Researcher: The target is an AraC family transcriptional regulator from Clostridium perfringens: MVREIINYLKENYKEEISIDHICNHVAFSKYYTCRTFKKVTGQTILDYINHIRCINARNLILYNGYTISESAYKSGFNNLSYFSKTYKKYMGLLPSEEKNT

The starting nanobody, numbered sequentially along its chain, is: QVQLVETGGGLVQAGGSLRLSCAASGNISNIDAMGWYRQAPGKQRELVAAIFVSGRTFYADSVQGRFTISRDNAKNAVYLQMNSLTPEDTAVYFCNAQALNPRSPGYYDAYWGQGTQVTVSS

Here is the predicted structure of the unmutated complex.
Amino acid sequence: MVREIINYLKENYKEEISIDHICNHVAFSKYYTCRTFKKVTGQTILDYINHIRCINARNLILYNGYTISESAYKSGFNNLSYFSKTYKKYMGLLPSEEKNT
Amino acid sequence: QVQLVETGGGLVQAGGSLRLSCAASGNISNIDAMGWYRQAPGKQRELVAAIFVSGRTFYADSVQGRFTISRDNAKNAVYLQMNSLTPEDTAVYFCNAQALNPRSPGYYDAYWGQGTQVTVSS
């Protein structure tokens, strides 16, 4: 189950994802799915999604010539304020600070 | 406080077109992106289209090729041309602006309109 969820997230993180959609995909209850995922991975499903989105956004910023705002939207974020806070949480710095070191 | 104001919503027959307009009630400095979001009953708000200060655009897959976002920089206005409408496009459409916060570098301030209803009949 958990490996199936991780594979689903890695293939679909750029799109809108809901916990309900994931639960339907793996055919388990929301409670069981969320609890088991956190127990096995140490992260919530939302935390995992946000982390892989931030990794993709970093690659777009550093290696693909996209602006910060374009990279956020291409990575599946739909709110730039949330993106900046989330990016700092997982990457340790703001997206605007990436290009200078 | 600056507010965004949407106009151009309404009722339209399937296959028809609408043009949404959004303007600020005052000045917003350092706008990095403007865009349109929509929310259908019982669904989460979703990004429809964005236009960046560079002039580049982003579209949700569901509207690609049917919707066109454009911006008038002189008026700080954004427009959404919606063609080939289907009943699935029925939603409240919200204008959004994302501005860089000068007192917190790297962070954004978001501005939202109150929304305009678009209804597409079959």

Modeller: All structures and outcomes here come from computation, not experiment.

Researcher: Is A50Y with R56Y expected to increase affinity?

Modeller: No, a large decrease is expected. In the binder's CDR2, Ala50 sits against target Tyr73 and Arg56 forms a salt bridge with target Glu70. The mutant cannot be placed reliably, perhaps because it crowds the ring, loses the charge pairing, or both.

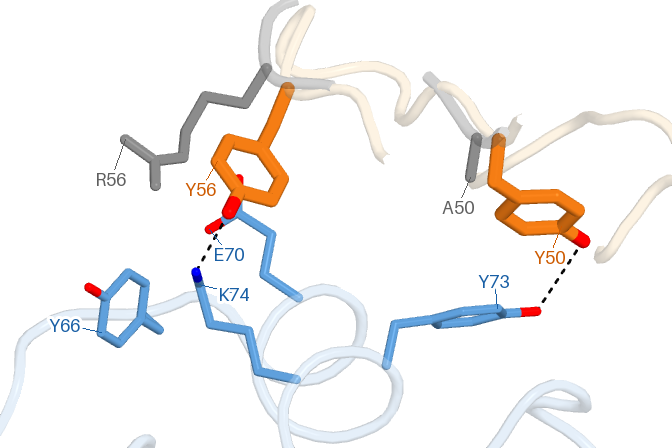
R56Y and A50Y near target Glu70 and Tyr73, with old side chains gray, new ones orange and target residues blue. Here and below, any dashes link polar atoms that lie close in one sampled model; a bond that most other predictions lack is treated as absent in the text.

Researcher: How does F52Y with Y107F, Y108F and D109L stack up against the incumbent, still the starting design?

Modeller: Behind it in predicted binding, with an uncertain pose. Binder Phe52 covers target Ser69, Glu70 and Tyr73. In CDR3, Tyr107 lies against target Ser84, Lys85 and Leu94, Tyr108 meets target Leu80 and Ser81, and Asp109 has no stable partner. The rings only gain or lose hydroxyls, but their effects cannot be separated from the lost charge.

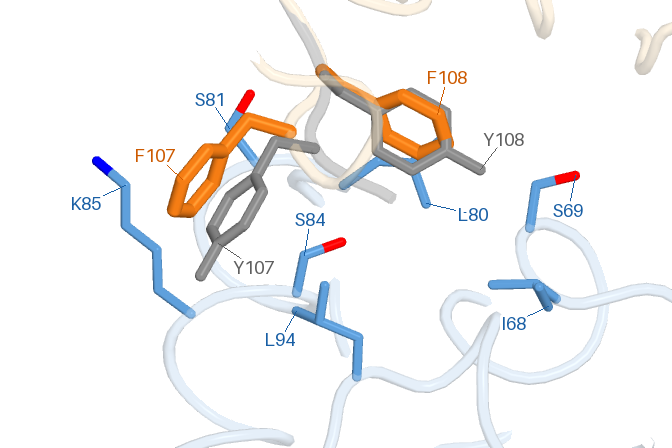
Y108F and Y107F, overlaid on the earlier pose, near target Leu80 and Ser84.

Researcher: True or false: A50S with Y107R would cost some binding.

Modeller: True, a large loss is predicted, leaving no dependable pose. Serine brings polarity beside target Tyr73, while arginine replaces a ring with a positive charge near target Lys85. Either could be responsible.

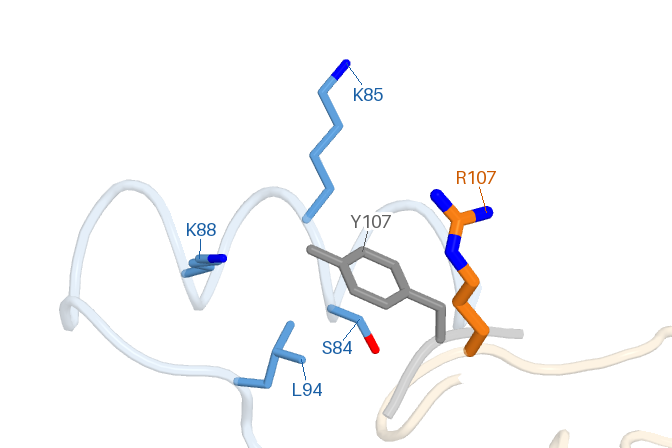
Y107R near target Ser84, Lys85, Lys88 and Leu94.

Researcher: How does S54A with P105I compare with the incumbent in affinity?

Modeller: It is predicted to fall far short, with its placement unresolved. Binder Ser54 only grazes target Glu70, as binder Pro105 does target Leu94. Such light contacts explain little, though proline may help shape CDR3.

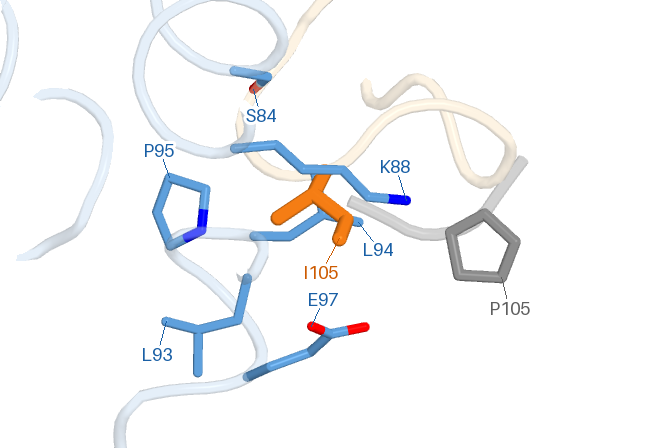
P105I, overlaid on the earlier pose, near target Leu94 and Pro95.

Researcher: Should L100D increase affinity?

Modeller: No, a decrease is expected, and the pose becomes doubtful. Leu100 in CDR3 has no lasting contact with the target, so contacts do not explain this.

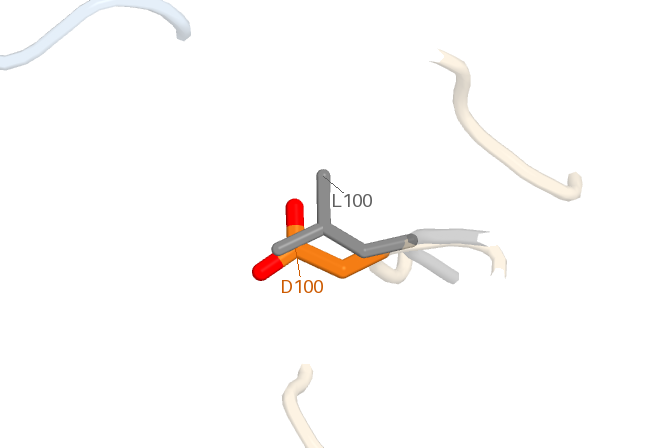
L100D, with no target residue close enough to draw.

Researcher: How does V53S stack up?

Modeller: Roughly level in predicted binding, so the incumbent stays. Neither valine nor serine at this CDR2 position steadily engages the target, which may explain the tolerance.

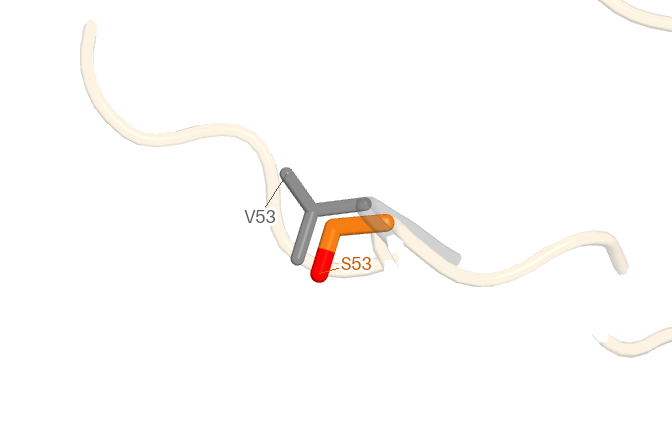
V53S, with no target residue nearby.

Researcher: True or false: A50P with S104R would weaken binding.

Modeller: False, it gains predicted binding, and both edits carry forward. Binder Pro50 rests on target Tyr73 as alanine did, while CDR3 position 104 stays without a stable partner. Proline's compact nonpolar ring may suit the aromatic face, but neither edit is tested alone.

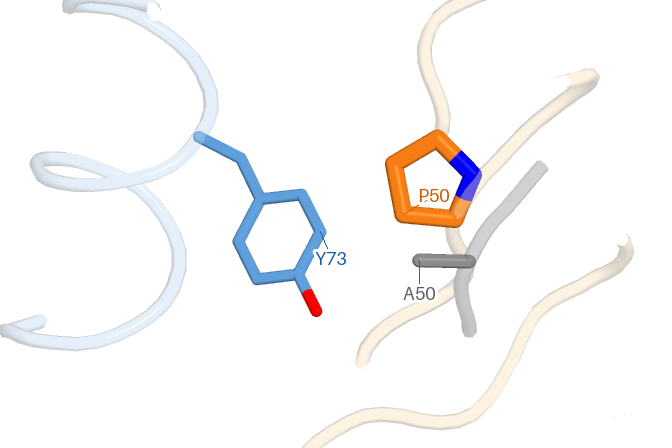
A50P beside target Tyr73.

Researcher: How does N96M with Y108H compare with the new incumbent?

Modeller: It falls far short in modelled affinity and has no reliable pose. In the incumbent, Asn96 brushes target Tyr73, while Tyr108 leans on target Leu80 and its backbone hydrogen-bonds to target Ser81. Histidine may cover the leucine poorly, though methionine could also contribute.

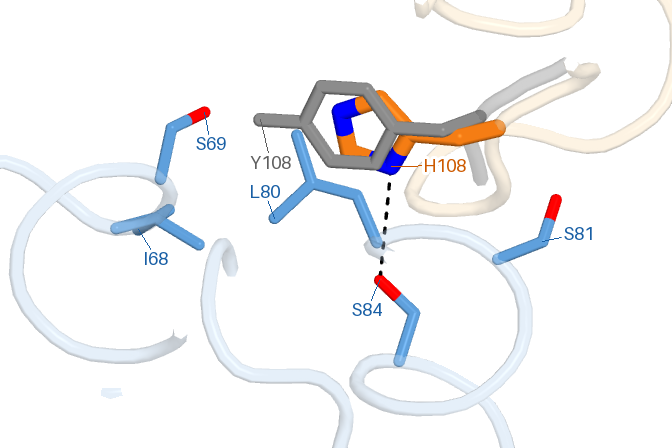
Y108H near target Leu80 and Ser81.

Researcher: Are I28T, P50A, F52W and Y107D together expected to raise affinity?

Modeller: No, a large drop is expected, with no clear placement. Binder Ile28 has no steady contact, but the other edits undo the proline, enlarge the ring against target Ser69, Glu70 and Tyr73, and remove the ring against target Ser84 and Leu94. Crowding and lost packing are both plausible.

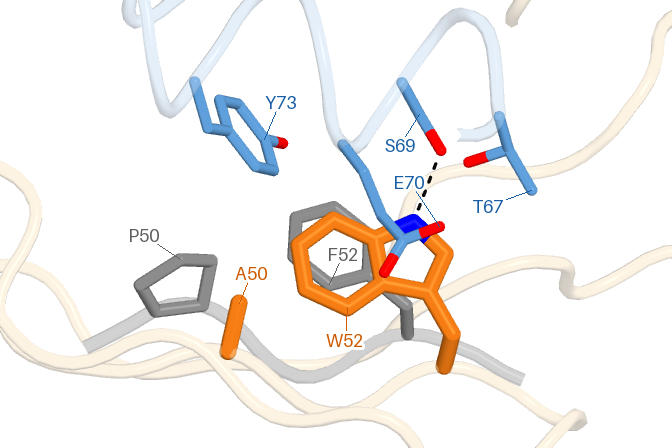
F52W and P50A near target Ser69, Glu70 and Tyr73.

Researcher: How does A110Q stack up against the incumbent?

Modeller: Ahead in predicted binding, so it is kept. Ala110 in CDR3 has no stable contact, whereas glutamine just reaches target Asn78 and Asn79. A longer amide may suit that polar loop, although the contact is faint.

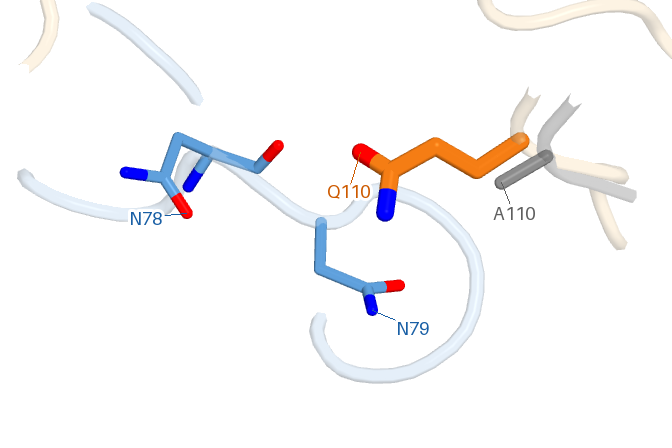
A110Q beside target Asn78 and Asn79.

Researcher: True or false: I28T, A33M, Q98L and Y107E would cost binding.

Modeller: True, the predicted loss is large and the pose uncertain. The incumbent's Gln98 hydrogen-bonds to target Tyr73 and the backbone of target Asn78 and Leu80, which a leucine side chain cannot do. Enlarging binder Ala33 against target Tyr73 or losing binder Tyr107 may also hurt.

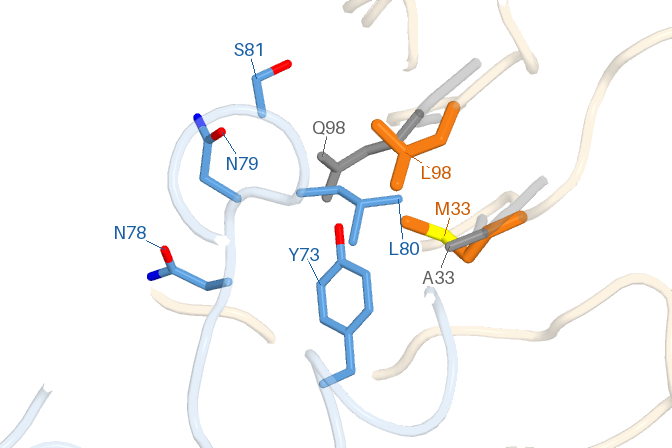
Q98L and A33M near target Tyr73, Asn78 and Leu80.

Researcher: How does P50V with F52Y, N96Q and Y107W compare in affinity?

Modeller: It is predicted to fall far below the incumbent, without a trustworthy pose. Binder positions 50, 52 and 96 all border target Tyr73, and tryptophan adds bulk where tyrosine meets target Ser84 and Leu94. These are conservative edits, so exact shape may matter.

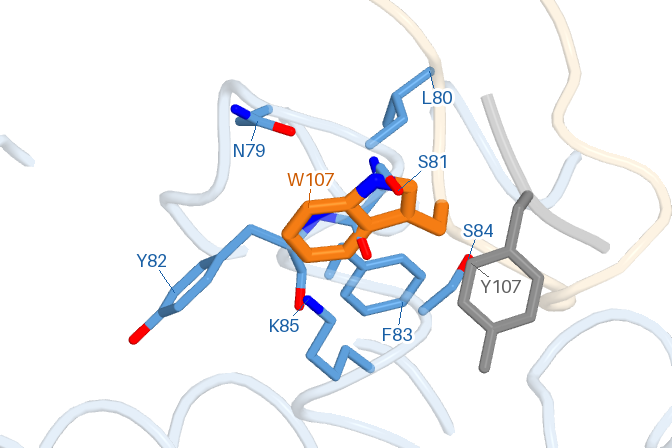
Y107W, overlaid on the earlier pose, near target Ser81, Ser84 and Lys85.

Researcher: Is D32E with L100K expected to increase affinity?

Modeller: No, a decrease is expected. Glu32 in CDR1 keeps aspartate's hydrogen bond to target Ser69 and adds packing there, but binder Ala33 loses contact with target Tyr73. Binder Lys100 finds no steady partner. Given L100D, losing the leucine may be the problem.

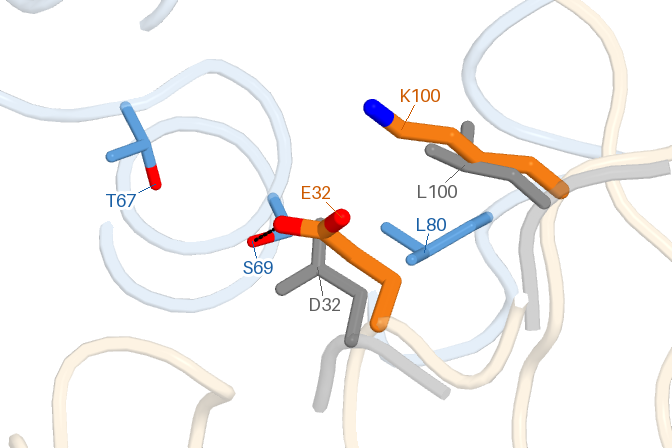
D32E and L100K, with target Thr67, Ser69 and Leu80.

Researcher: Where does A33V stand against the incumbent?

Modeller: About level in computed binding, so it is not adopted. Valine in CDR1 contacts target Tyr73 as alanine does, suggesting room for a little more nonpolar bulk.

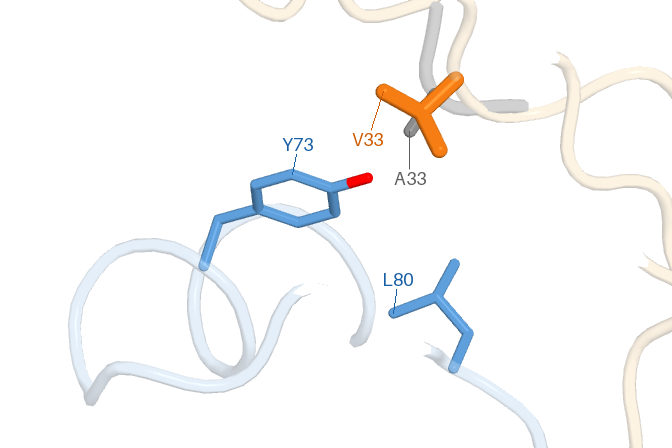
A33V near target Tyr73 and Leu80.

Researcher: True or false: S54L with Y108D would reduce binding.

Modeller: True, a large reduction is predicted, with no settled pose. The incumbent's Ser54 now hydrogen-bonds to target Glu70, and its Tyr108 covers target Leu80. The edits put a hydrocarbon by an acid and an acid by a hydrocarbon, both likely mismatches.

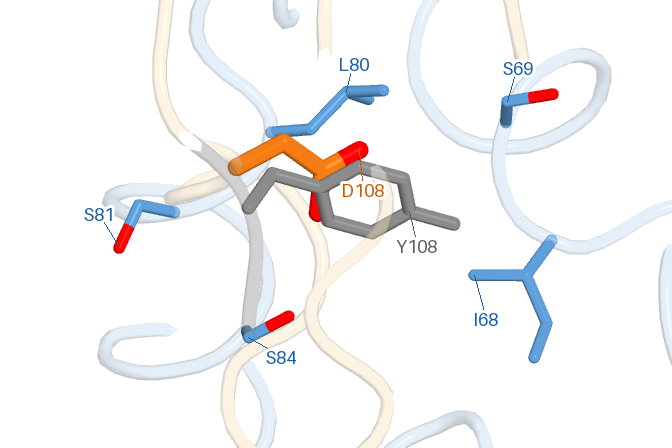
Y108D, overlaid on the earlier pose, near target Leu80 and Ser81.

Researcher: How does G106L compare with the incumbent?

Modeller: It falls far short in predicted affinity and cannot be positioned with confidence. The backbone of binder Gly106 hydrogen-bonds to target Ser84. A bulky side chain may clash or prevent the CDR3 shape that allows this bond.

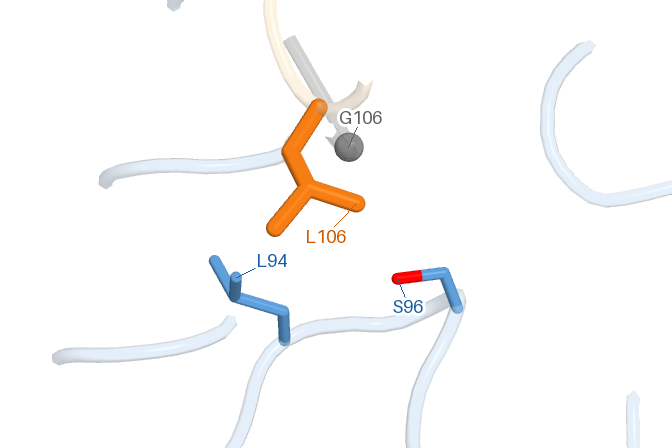
G106L near target Leu94 and Ser96.

Researcher: Should D32E, A33V, V53S and S54N together increase affinity?

Modeller: Yes, an increase is expected, and this mutant becomes the incumbent. Its Glu32 adds packing to the hydrogen bond with target Ser69, Val33 stays against target Tyr73, Asn54 preserves the hydrogen bond to target Glu70, and Ser53 remains unengaged. A33V and V53S were each neutral earlier, so the gain may come from the other edits or the combination.

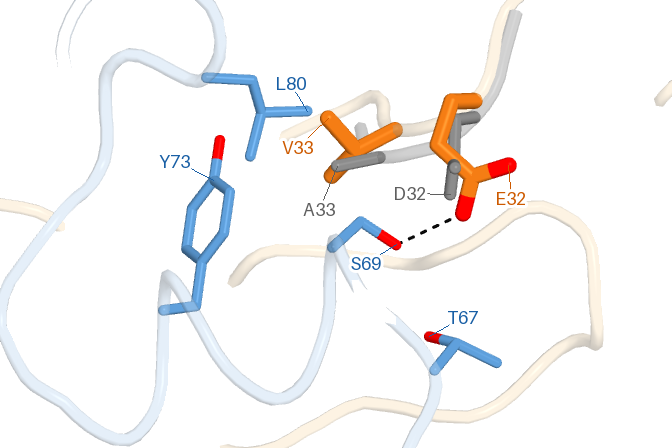
D32E and A33V near target Ser69 and Tyr73.

Researcher: How does E32L stack up?

Modeller: Behind in predicted binding. Leucine gives up the hydrogen bond and only skims target Ser69 and Leu80. Binder Tyr37 gains a hydrogen bond to target Tyr73, but binder Tyr107 loses its packing on target Ser81, Ser84 and Lys85. A polar partner seems to suit target Ser69 better.

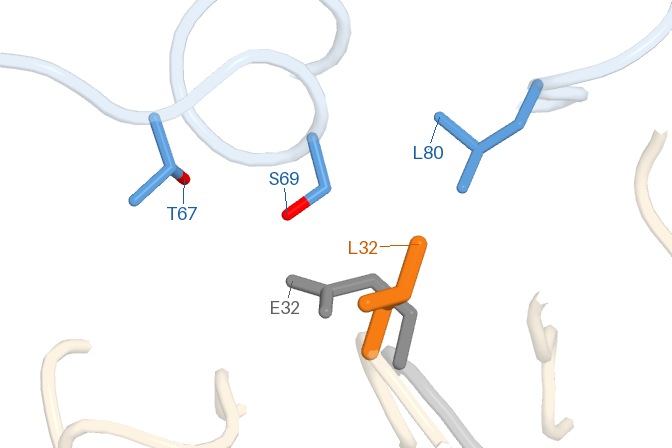
E32L near target Thr67, Ser69 and Leu80.

Researcher: True or false: Y108K would cost binding.

Modeller: True, a large loss is predicted. Lysine keeps the contact with target Leu80 and the backbone bond to target Ser81, and binder Phe58 newly meets target Lys74. However, binder Asn54 loses its bond to target Glu70, and binder Gly106 and Tyr107 release target Ser84. The ring may therefore help seat the wider interface.

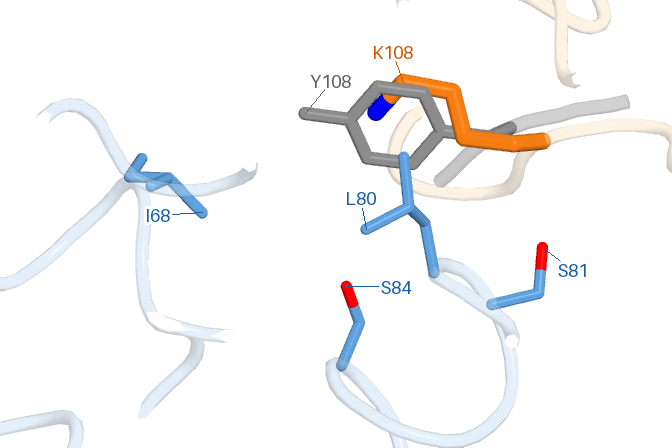
Y108K near target Leu80, Ser81 and Ser84.

Researcher: Which design is best overall?

Modeller: The incumbent carrying D32E, A33V, A50P, V53S, S54N, S104R and A110Q has a confidently modelled interface and is predicted to bind far better than the start: QVQLVETGGGLVQAGGSLRLSCAASGNISNIEVMGWYRQAPGKQRELVAPIFSNGRTFYADSVQGRFTISRDNAKNAVYLQMNSLTPEDTAVYFCNAQALNPRRPGYYDQYWGQGTQVTVSS

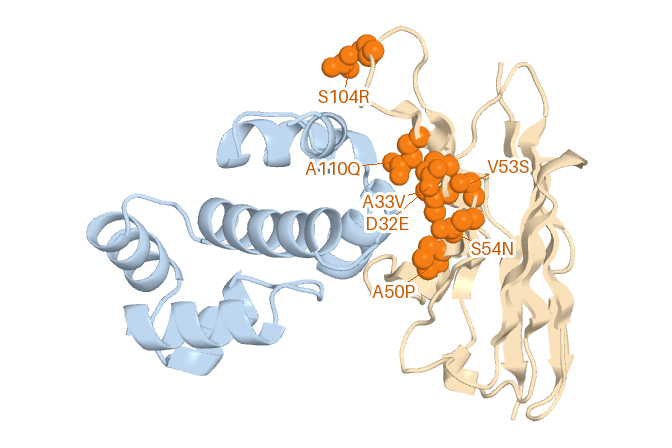
The final complex, with target pale blue, binder pale orange and side chains that differ from the start as orange spheres.

Researcher: What does this target want from a binder?

Modeller: The predictions favor surrounding target Tyr73 with compact nonpolar residues at binder positions 33 and 50, alongside Leu47, Phe52 and Phe58. They favor polar partners nearby: binder Glu32 for target Ser69, binder Asn54 and Arg56 for target Glu70, and binder Gln98 and Gln110 toward the target's Asn78 loop. In CDR3, they favor Gly106 and tyrosines at 107 and 108 along the target helix bearing Leu80 and Ser84.

They disfavor leucine at binder positions 32 and 106, lysine at 108 and charge at 100. Bulky residues around target Tyr73 and replacements for binder Tyr107 also look risky, though that evidence comes only from combined edits.